The target is the anti-sigma factor antagonist from Geobacillus.

Target sequence: MIVNMEGVKYINSAGLGVIADSVMAARARQKELVIAGVEGSLAEIFHIVKFSSFIKLFATEKEAMDYFSGE

Starting antibody Fv, numbered sequentially along each chain: VH: QVQLKESGPGLVAPSQSLSITCTVSGFSLTDYSVHWVRQPPGKGLEWLGVIYFFGMTAYNSALMSRVSISKDNSKSQVFLKMKSLQTDDTAMYYCARLDIKIDRGYSRMDYWGQGTSVTVSS VL: QAVVTQESALTTSPGETVTLTCRSSTGAVTTSNYANWVQEKPDHLFTGLIGGTSNRVPGVPARFSGSLIGDKAALTITGAQTEDEAIYFCALDLDPVWVFGGGTKLTVL

Here is the predicted structure of the unmutated complex.
């Protein structure tokens, strides 16, 4: 499952919580959720909150799609 | 008013398990993360792990096979569980709040609990 | 395993400026390590002073400042006071884990 955040420059703690809940819900069903479109200021946000340590992040949707097709 | 308070068993026999509860008030566990830290007698601080506001955890690599952290946001409680205790697990155990401000670019351990003493002895 | 190193003890006098340092075995300390400074007073009273290198916790006196000096994080007390006699710990975020230093006992004579 790919969540595309292309063009998103900011997200608050409530939005981060929704993403984390979705990742955990996917894992409970033996599925993986990844995030695409993570660049610039959004990448800085995801780094400080440690999302980069728990969730696979990609700069583009194509990179995320390639990740899944390589499996 | 921001407060954290640890509650634990005091005395634990070797090879048994430890459960400590951190009860928080004055803030929401959906907005703030919580560290667990211990201090053996006469020694410095050892970080045990963290539960982030979004519910994921990270642990001290030397202890991660024995340590588990969870929380109940609705009860304002964070739980530390630790198995296979030995005498060198004797320490003061603390919970501490981690404040992450995305738009300010900082991560800050601001408030600490008073600690709870755990002695591992037969 | 990463080690965070601090001076074991420092002595200063009231009114003097003193700087405590915090070094990582993994390399230079940067702003991405979000250096924290925590004060311990008797009996086991822990108070956060600074996090994110330089960001003071509300209510902490302005004489406490945080910075990076060379490859280390630093806590500077400008105009030390007798009540500043304490043990000072640094903690570094070494992603996604945190590591505490051994603590510096500051004596103010």
């Amino acid at each position: 499952m790919i969540v595309n955040m292309e063009g998103v420059k900011y997200i608050n703690s409530a939005g981060l919580g929704v993403i984390a809940d979705s990742v955990m819900a996917a894992r409970a069903r033996q599925k993986e959720l990844v995030i695409a479109g993570v660049e610039g200021s959004l990448a800085e946000i995801f780094h400080i909150v440690k999302f980069s340590s728990f969730i696979k992040l990609f700069a583009t949707e194509k990179e995320a799609m390639d990740y899944f097709s390589g499996e | 008013q921001v407060q954290l308070k640890e509650s634990g068993p005091g005395l634990v026999a070797p090879s048994q398990s430890l459960s400590i509860t951190c009860t928080v008030s004055g803030f929401s566990l959906t907005d703030y993360s919580v560290h667990w830290v211990r201090q053996p007698p006469g020694k410095g601080l050892e970080w045990l792990g963290v539960i982030y506001f979004f519910g994921m955890t990270a642990y001290n690599s030397a202890l991660m096979s024995r340590v588990s952290i969870s929380k109940d946001n609705s009860k304002s409680q964070v739980f530390l569980k630790m198995k296979s205790l030995q005498t060198d697990d004797t320490a003061m155990y603390y919970c501490a709040r981690l404040d992450i401000k995305i738009d300010r670019g900082y991560s800050r351990m601001d408030y600490w609990g008073q600690g709870t003493s755990v002695t591992v002895s037969s | 395993q990463a080690v965070v190193t601090q001076e074991s003890a420092l002595t200063t006098s009231p009114g003097e400026t003193v700087t405590l340092t915090c070094r990582s075995s993994t390399g230079a300390v940067t702003t991405s390590n979000y250096a924290n400074w925590v004060q311990e007073k008797p009996d086991h009273l822990f108070t956060g002073l600074i996090g994110g290198t330089s960001n003071r916790v509300p209510g902490v006196p302005a004489r406490f400042s945080g910075s990076l000096i060379g490859d280390k994080a630093a806590l500077t007390i400008t105009g030390a006071q007798t009540e500043d006699e304490a043990i000072y710990f640094c903690a570094l975020d070494l992603d996604p884990v945190w590591v505490f230093g051994g603590g510096t006992k500051l004596t103010v004579l």

Nothing here is measured in a lab: every structure and every outcome is a computed prediction.

## Candidate 1

The mutations are heavy-chain I100→L and light-chain D95→I. In the starting design, I100 rests against target I48, while D95 forms a salt bridge with target K50 and a hydrogen bond to target S53.

The model's output for this pair is impaired binding, so the start remains the running best. No reliable pose emerges. Isoleucine can make neither of the aspartate's polar interactions, a plausible cost, though the leucine may also contribute.

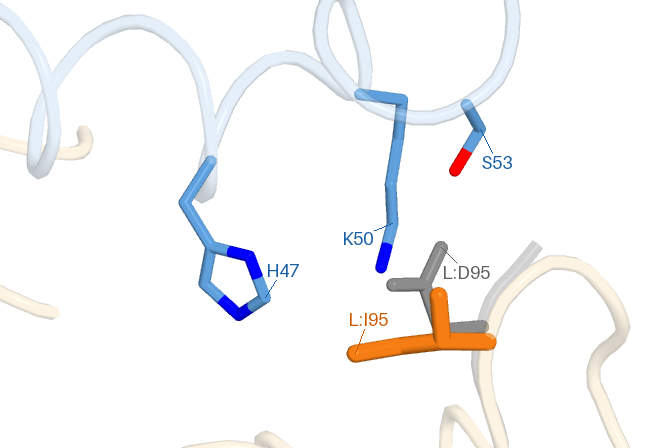
Light-chain D95→I overlaid on the earlier pose near target H47, K50 and S53, with the old side chain gray, the new one orange and target residues blue. These views use one predicted model apiece and draw its polar contacts as dashes; the text follows the consensus of the predictions, so the two can differ.

## Candidate 2

Heavy-chain I102→T changes a residue touching target I45 and V49, and light-chain P96→A changes one lying against target S53.

This variant is predicted to perform worse than the running best and is dropped. Its placement is uncertain, but threonine probably covers the two aliphatic target residues less well, and alanine may loosen a loop that proline holds in shape.

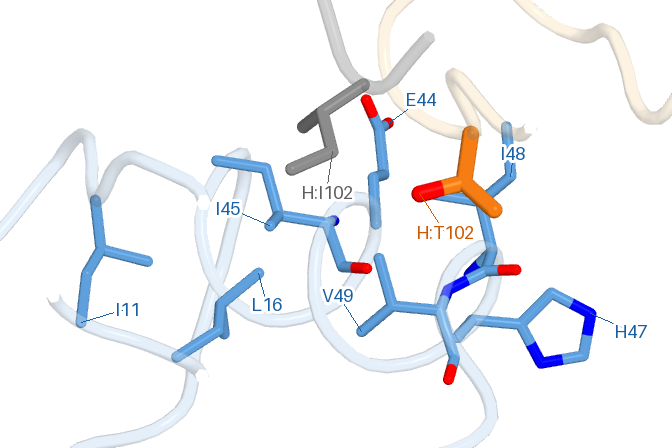
Heavy-chain I102→T overlaid on the earlier pose, near target I45, I48 and V49.

## Candidate 3

Light-chain Y34→K and D93→K replace a ring that contacts target I48 and a carboxylate paired with target K50.

Together they lower predicted affinity, and neither is kept. The model cannot settle on a complex. Repulsion is a likely cause, since two positive charges arrive near target K50 as one of its acidic partners disappears.

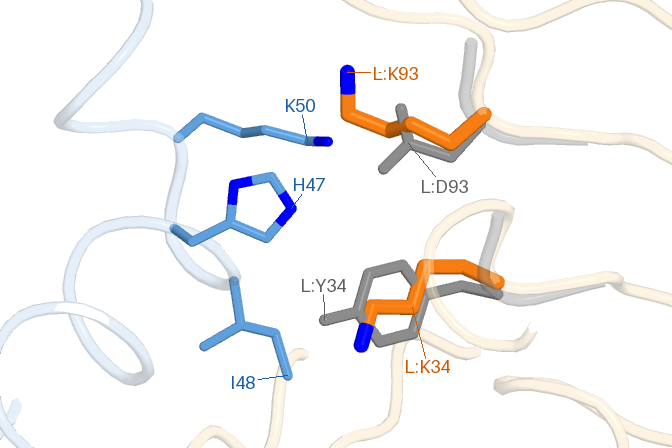
Light-chain Y34→K and D93→K on the earlier pose, beside target H47, I48 and K50.

## Candidate 4

Heavy-chain M56→G comes with heavy-chain I100→V. The methionine lies against target V23 and F54, and the isoleucine against target I48.

Against the target, the modelled variant falls below the running best and is set aside, with no dependable geometry to inspect. Glycine removes the methionine's whole side chain and probably leaves hydrophobic surface uncovered, although the two mutations cannot be judged separately here.

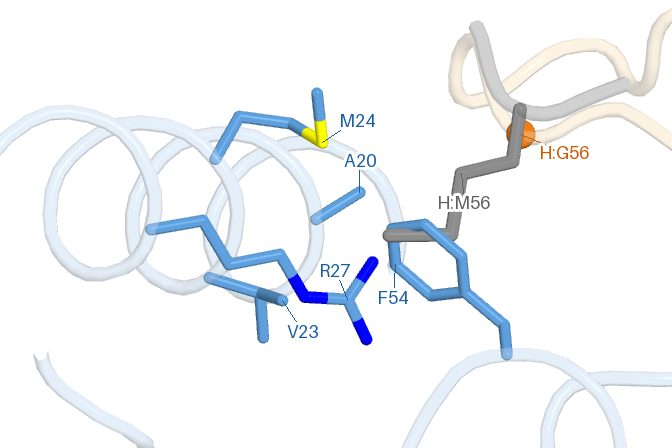
Heavy-chain M56→G near target A20, V23, M24 and F54.

## Candidate 5

This candidate carries heavy-chain F53→I and S107→G. F53 meets target S13, L16 and V49, whereas S107 has no persistent target contact.

The computed result is weaker binding, leaving the running best unchanged. The new contacts are unresolved. A branched isoleucine may fail to span the surface that the flat ring covers, and glycine could make CDR-H3 more mobile.

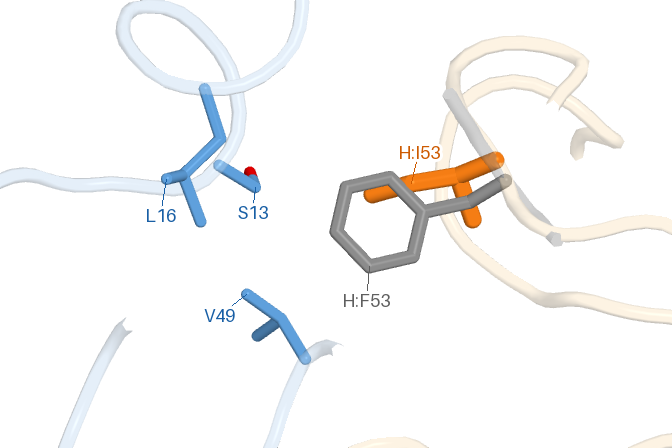
Heavy-chain F53→I superimposed on the earlier pose, with target S13, L16 and V49.

## Candidate 6

Heavy-chain T57→A alters a residue that grazes target F54, while heavy-chain I100→E alters one nestled against target I48.

The variant is expected to do worse than the running best and is not retained. Without a trustworthy pose, one reasonable inference is that glutamate pays to shed water beside target I48 and V49, which offer no compensating charge.

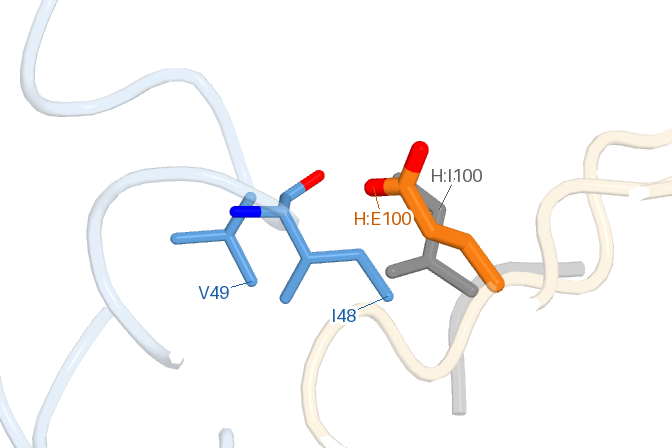
Heavy-chain I100→E on the earlier pose, beside target I48 and V49.

## Candidate 7

Heavy-chain M56→G now accompanies heavy-chain I102→F. M56 contacts target V23 and F54, and I102 contacts target I45 and V49.

Here is what the pair does in the model: it lowers affinity, so both are discarded. The binding arrangement is unclear. Both candidates with this glycine lose ground, which suggests that the methionine matters and leaves the phenylalanine's own effect open.

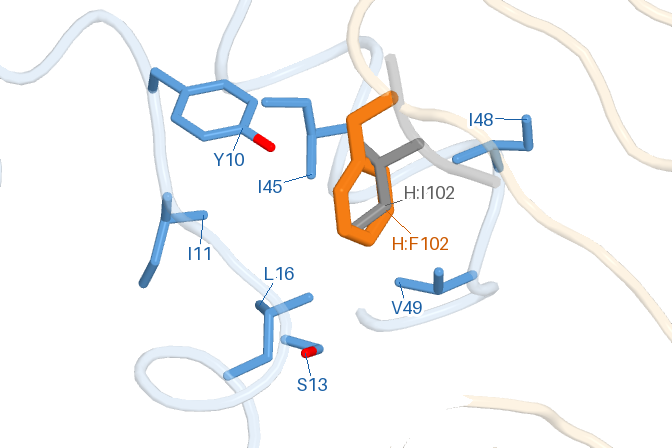
Heavy-chain I102→F among target Y10, I45, I48 and V49.

## Candidate 8

Heavy-chain F53→G and I102→N change two neighbours of target V49. F53 also reaches target S13 and L16, and I102 reaches target I45.

The model reports impaired binding, and the running best stands. It finds no convincing pose. Removing a ring and turning an aliphatic side chain into an amide probably strips much of the nonpolar cover from target V49.

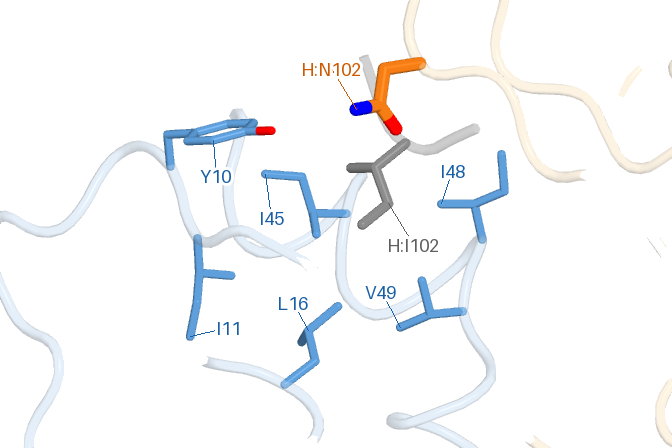
Heavy-chain I102→N overlaid on the earlier pose, near target L16, I45 and V49.

## Candidate 9

Heavy-chain F54→L is paired with light-chain Y34→K. The phenylalanine sits among target A20, V49, F51 and F54, and the tyrosine touches target I48.

Predicted performance is worse than that of the running best, so neither mutation carries forward. The complex is poorly defined. Leucine may fill the partly aromatic pocket less completely, and lysine again brings positive charge near target K50.

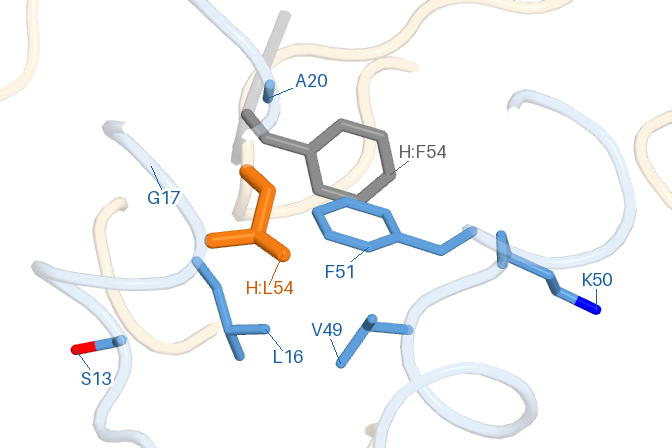
Heavy-chain F54→L with target A20, V49 and F51.

## Candidate 10

Light-chain D95→G and V97→T both fall in CDR-L3. D95 pairs with target K50 and hydrogen-bonds to target S53, while V97 makes no consistent contact.

These mutations reduce expected affinity and are dropped. No pose is secure enough to read. As in candidate 1, losing the carboxylate is a plausible explanation, but again a second mutation clouds the comparison.

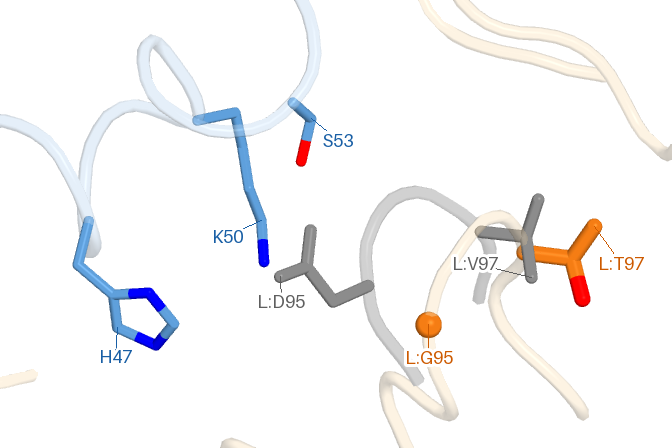
Light-chain D95→G and V97→T on the earlier pose, with target H47, K50 and S53.

## Candidate 11

The mutations are heavy-chain T57→P and K101→R. T57 only brushes target F54, and K101 has no regular partner on the target.

The modelled variant performs about on par with the running best, which stays in place. Proline loses the faint contact, and arginine gains a similarly faint one with target I48. Both positions seem peripheral, though opposing effects could cancel.

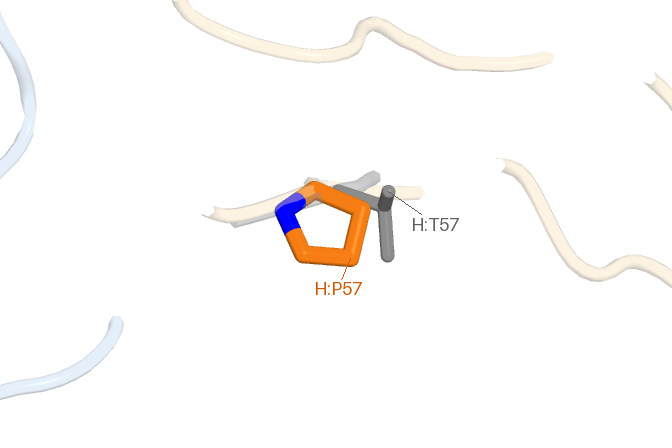
Heavy-chain T57→P, with no target residue close enough to draw.

## Candidate 12

Heavy-chain L98→F and light-chain V97→I enlarge two residues, neither of which steadily touches the target.

The model's output is poorer binding, so the starting design is still the running best. There is no reliable pose, and the original contacts do not explain the loss. Extra bulk might shift the loops from within the antibody.

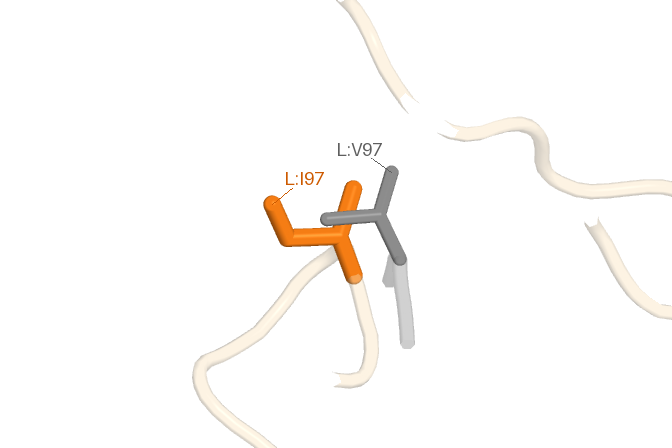
Light-chain V97→I, with no target residue within drawing distance.

## Candidate 13

Heavy-chain F54→Y adds a hydroxyl to the ring seated among target A20, V49, F51 and F54. Light-chain L94→F changes a residue without lasting target contact.

This variant is predicted to perform far better than the running best and takes its place. The tyrosine keeps the ring's contacts and adds a hydrogen bond to the backbone of target V49, which plausibly fixes the ring in its pocket. Light-chain F94 still makes no steady contact, but it could support CDR-L3, so the gain belongs to the pair.

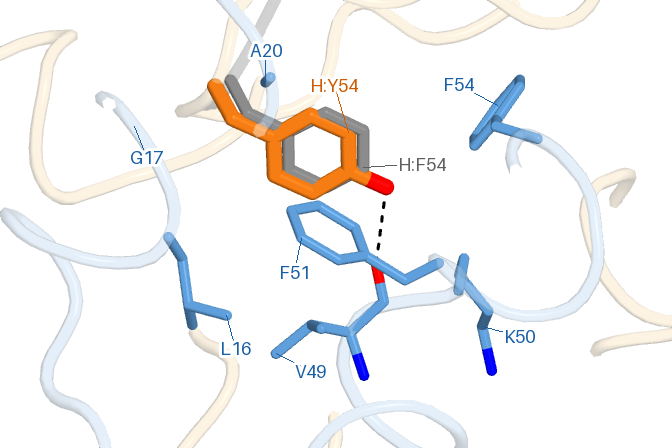
Heavy-chain F54→Y among target A20, V49, F51 and F54.

## Candidate 14

Heavy-chain Y54→E replaces the tyrosine that fills that pocket and bonds to target V49. Light-chain P96→N replaces the proline against target S53.

Predicted affinity drops sharply, and the running best remains candidate 13. The model gives no credible placement. Glutamate probably both forfeits the ring's packing and brings charge to a nonpolar site, while losing the proline may add to the damage.

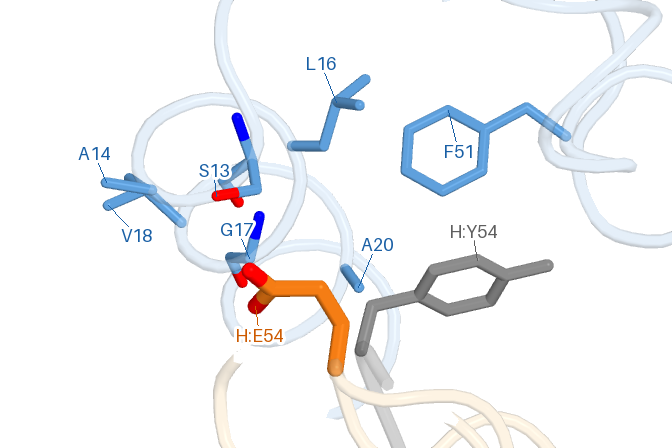
Heavy-chain Y54→E superimposed on the earlier pose, near target L16, G17, A20 and F51.

## Candidate 15

Heavy-chain R104→S changes a residue with no stable target contact, and light-chain Y34→W changes the ring resting on target I48.

In the model, the variant outperforms the running best, and both mutations carry forward. The tryptophan only skims target I48 and K50, the serine gains no steady contact, and heavy-chain I100 loses its close packing against target I48. These contacts do not explain the gain, though a change in loop shape or charge might.

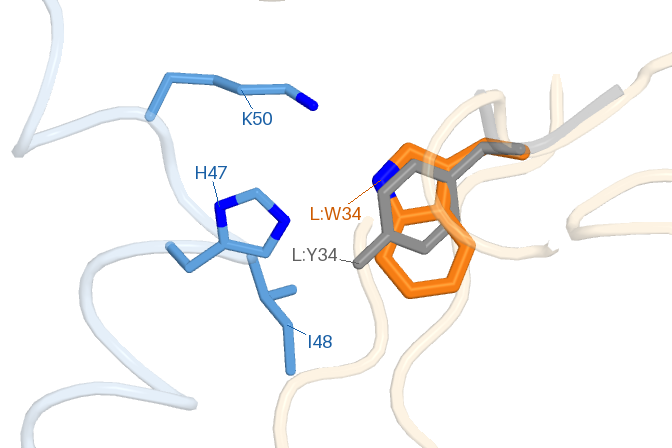
Light-chain Y34→W beside target H47, I48 and K50.

## Candidate 16

Heavy-chain D31→Y and I102→Y introduce two tyrosines. D31 lightly touches target S13, and I102 lies against target I45 and V49.

The computed outcome is impaired binding, so candidate 15 stays. Yet Y31 now presses on target S13, while Y102 contacts target I45, I48 and V49 and hydrogen-bonds to the backbone of target I11. The added contacts do not account for the loss. The rings may impose strain, or the aspartate may be a more suitable partner for target S13.

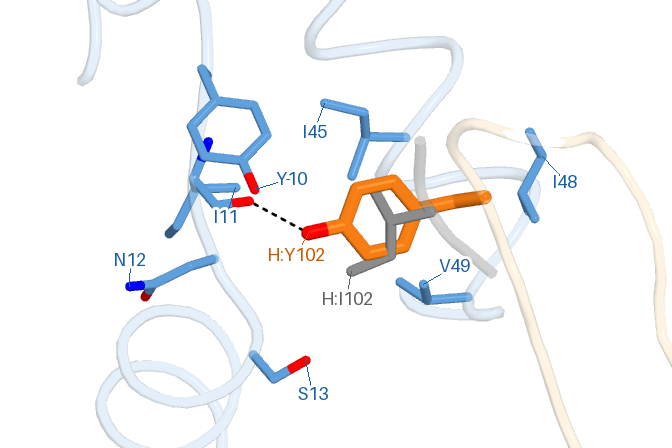
Heavy-chain I102→Y with target I11, I45, I48 and V49.

## Candidate 17

Heavy-chain T30→M is combined with heavy-chain I100→V. In the running best, T30 has no steady contact and I100 only grazes target I48 and V49.

The variant is expected to perform worse than the running best and is not kept. The methionine brushes target S13, and the valine retains only a light touch on target I48. Such small contact changes do not reveal which mutation is responsible.

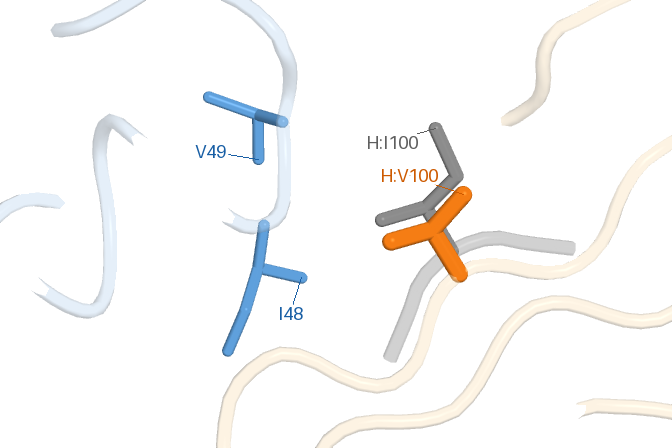
Heavy-chain I100→V near target I48 and V49.

## Candidate 18

Heavy-chain I100→V is now paired with heavy-chain R108→E. I100 skims target I48 and V49, while R108 has no persistent target contact.

The pair raises predicted affinity and gives a new running best. The valine fits closely against target I48 and V49, and the glutamate makes no steady contact. Candidate 17 has the same valine on the same background, so the difference lies with the partner mutations. The charge reversal may reposition CDR-H3, heavy-chain M30 may have been harmful, or both.

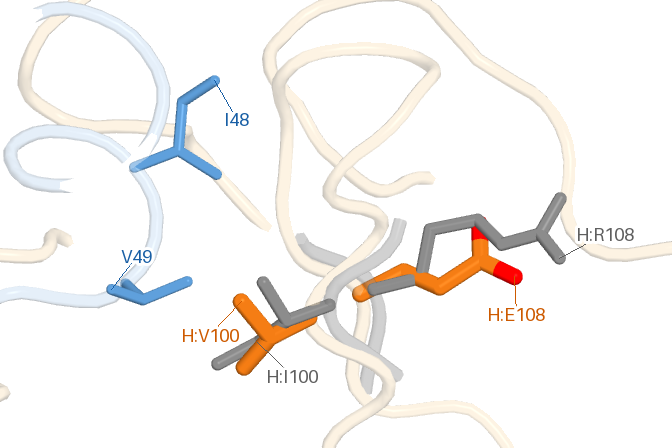
Heavy-chain I100→V and R108→E, with target I48 and V49.

## The resulting design

Candidate 18 is the best overall and is predicted to bind far better than the start. It carries heavy-chain F54→Y, I100→V, R104→S and R108→E, with light-chain Y34→W and L94→F.

Final sequence: VH: QVQLKESGPGLVAPSQSLSITCTVSGFSLTDYSVHWVRQPPGKGLEWLGVIYFYGMTAYNSALMSRVSISKDNSKSQVFLKMKSLQTDDTAMYYCARLDVKIDSGYSEMDYWGQGTSVTVSS VL: QAVVTQESALTTSPGETVTLTCRSSTGAVTTSNWANWVQEKPDHLFTGLIGGTSNRVPGVPARFSGSLIGDKAALTITGAQTEDEAIYFCALDFDPVWVFGGGTKLTVL

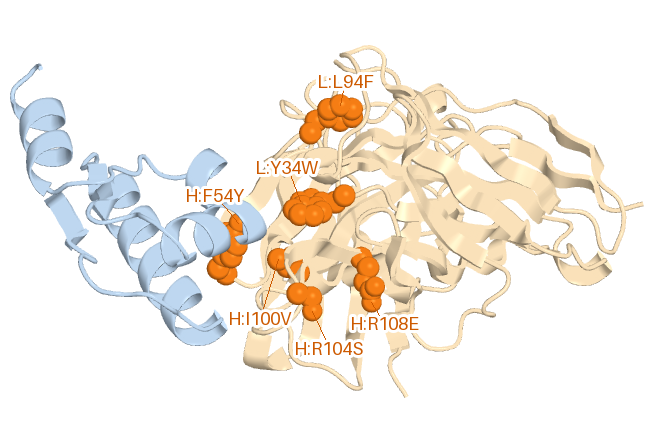
The whole final complex, with the target pale blue, the binder pale orange and side chains that differ from the start as orange spheres.

## What the predictions favor

The final interface is modelled with confidence, and it centres on hydrophobic cover around target V49. The predictions favor tyrosine at heavy-chain 54, which packs among target A20, V49, F51 and F54 while bonding to the V49 backbone. Beside it, they favor aromatic heavy-chain F53 over target S13, L16 and V49, and the long, flexible heavy-chain M56 across target A20, V23, M24, F54 and I55. Compact aliphatic residues suit CDR-H3, with heavy-chain V100 and I102 together covering target I45, I48 and V49.

Around target K50, the preference is for acidic and aromatic side chains. Light-chain D93 supplies the salt bridge, while light-chain W34 and D95 and heavy-chain Y52 lie against the lysine. Light-chain D95 also hydrogen-bonds to target S53, and light-chain P96 rests on target S53 and F54. Heavy-chain D31 and D103 add hydrogen bonds to target S13 and Y10, respectively.

The predictions disfavor designs that put lysine near target K50, remove light-chain D93, D95 or P96, shrink heavy-chain F53 or M56, or place glutamate at heavy-chain 54 or 100. Designs with polar or aromatic replacements for heavy-chain I102 also fare worse, even when contacts increase. Positions away from the target deserve attention too, since every predicted gain includes one, twice through removal of a CDR-H3 arginine. Because all mutations come in pairs, each single-position preference remains an inference.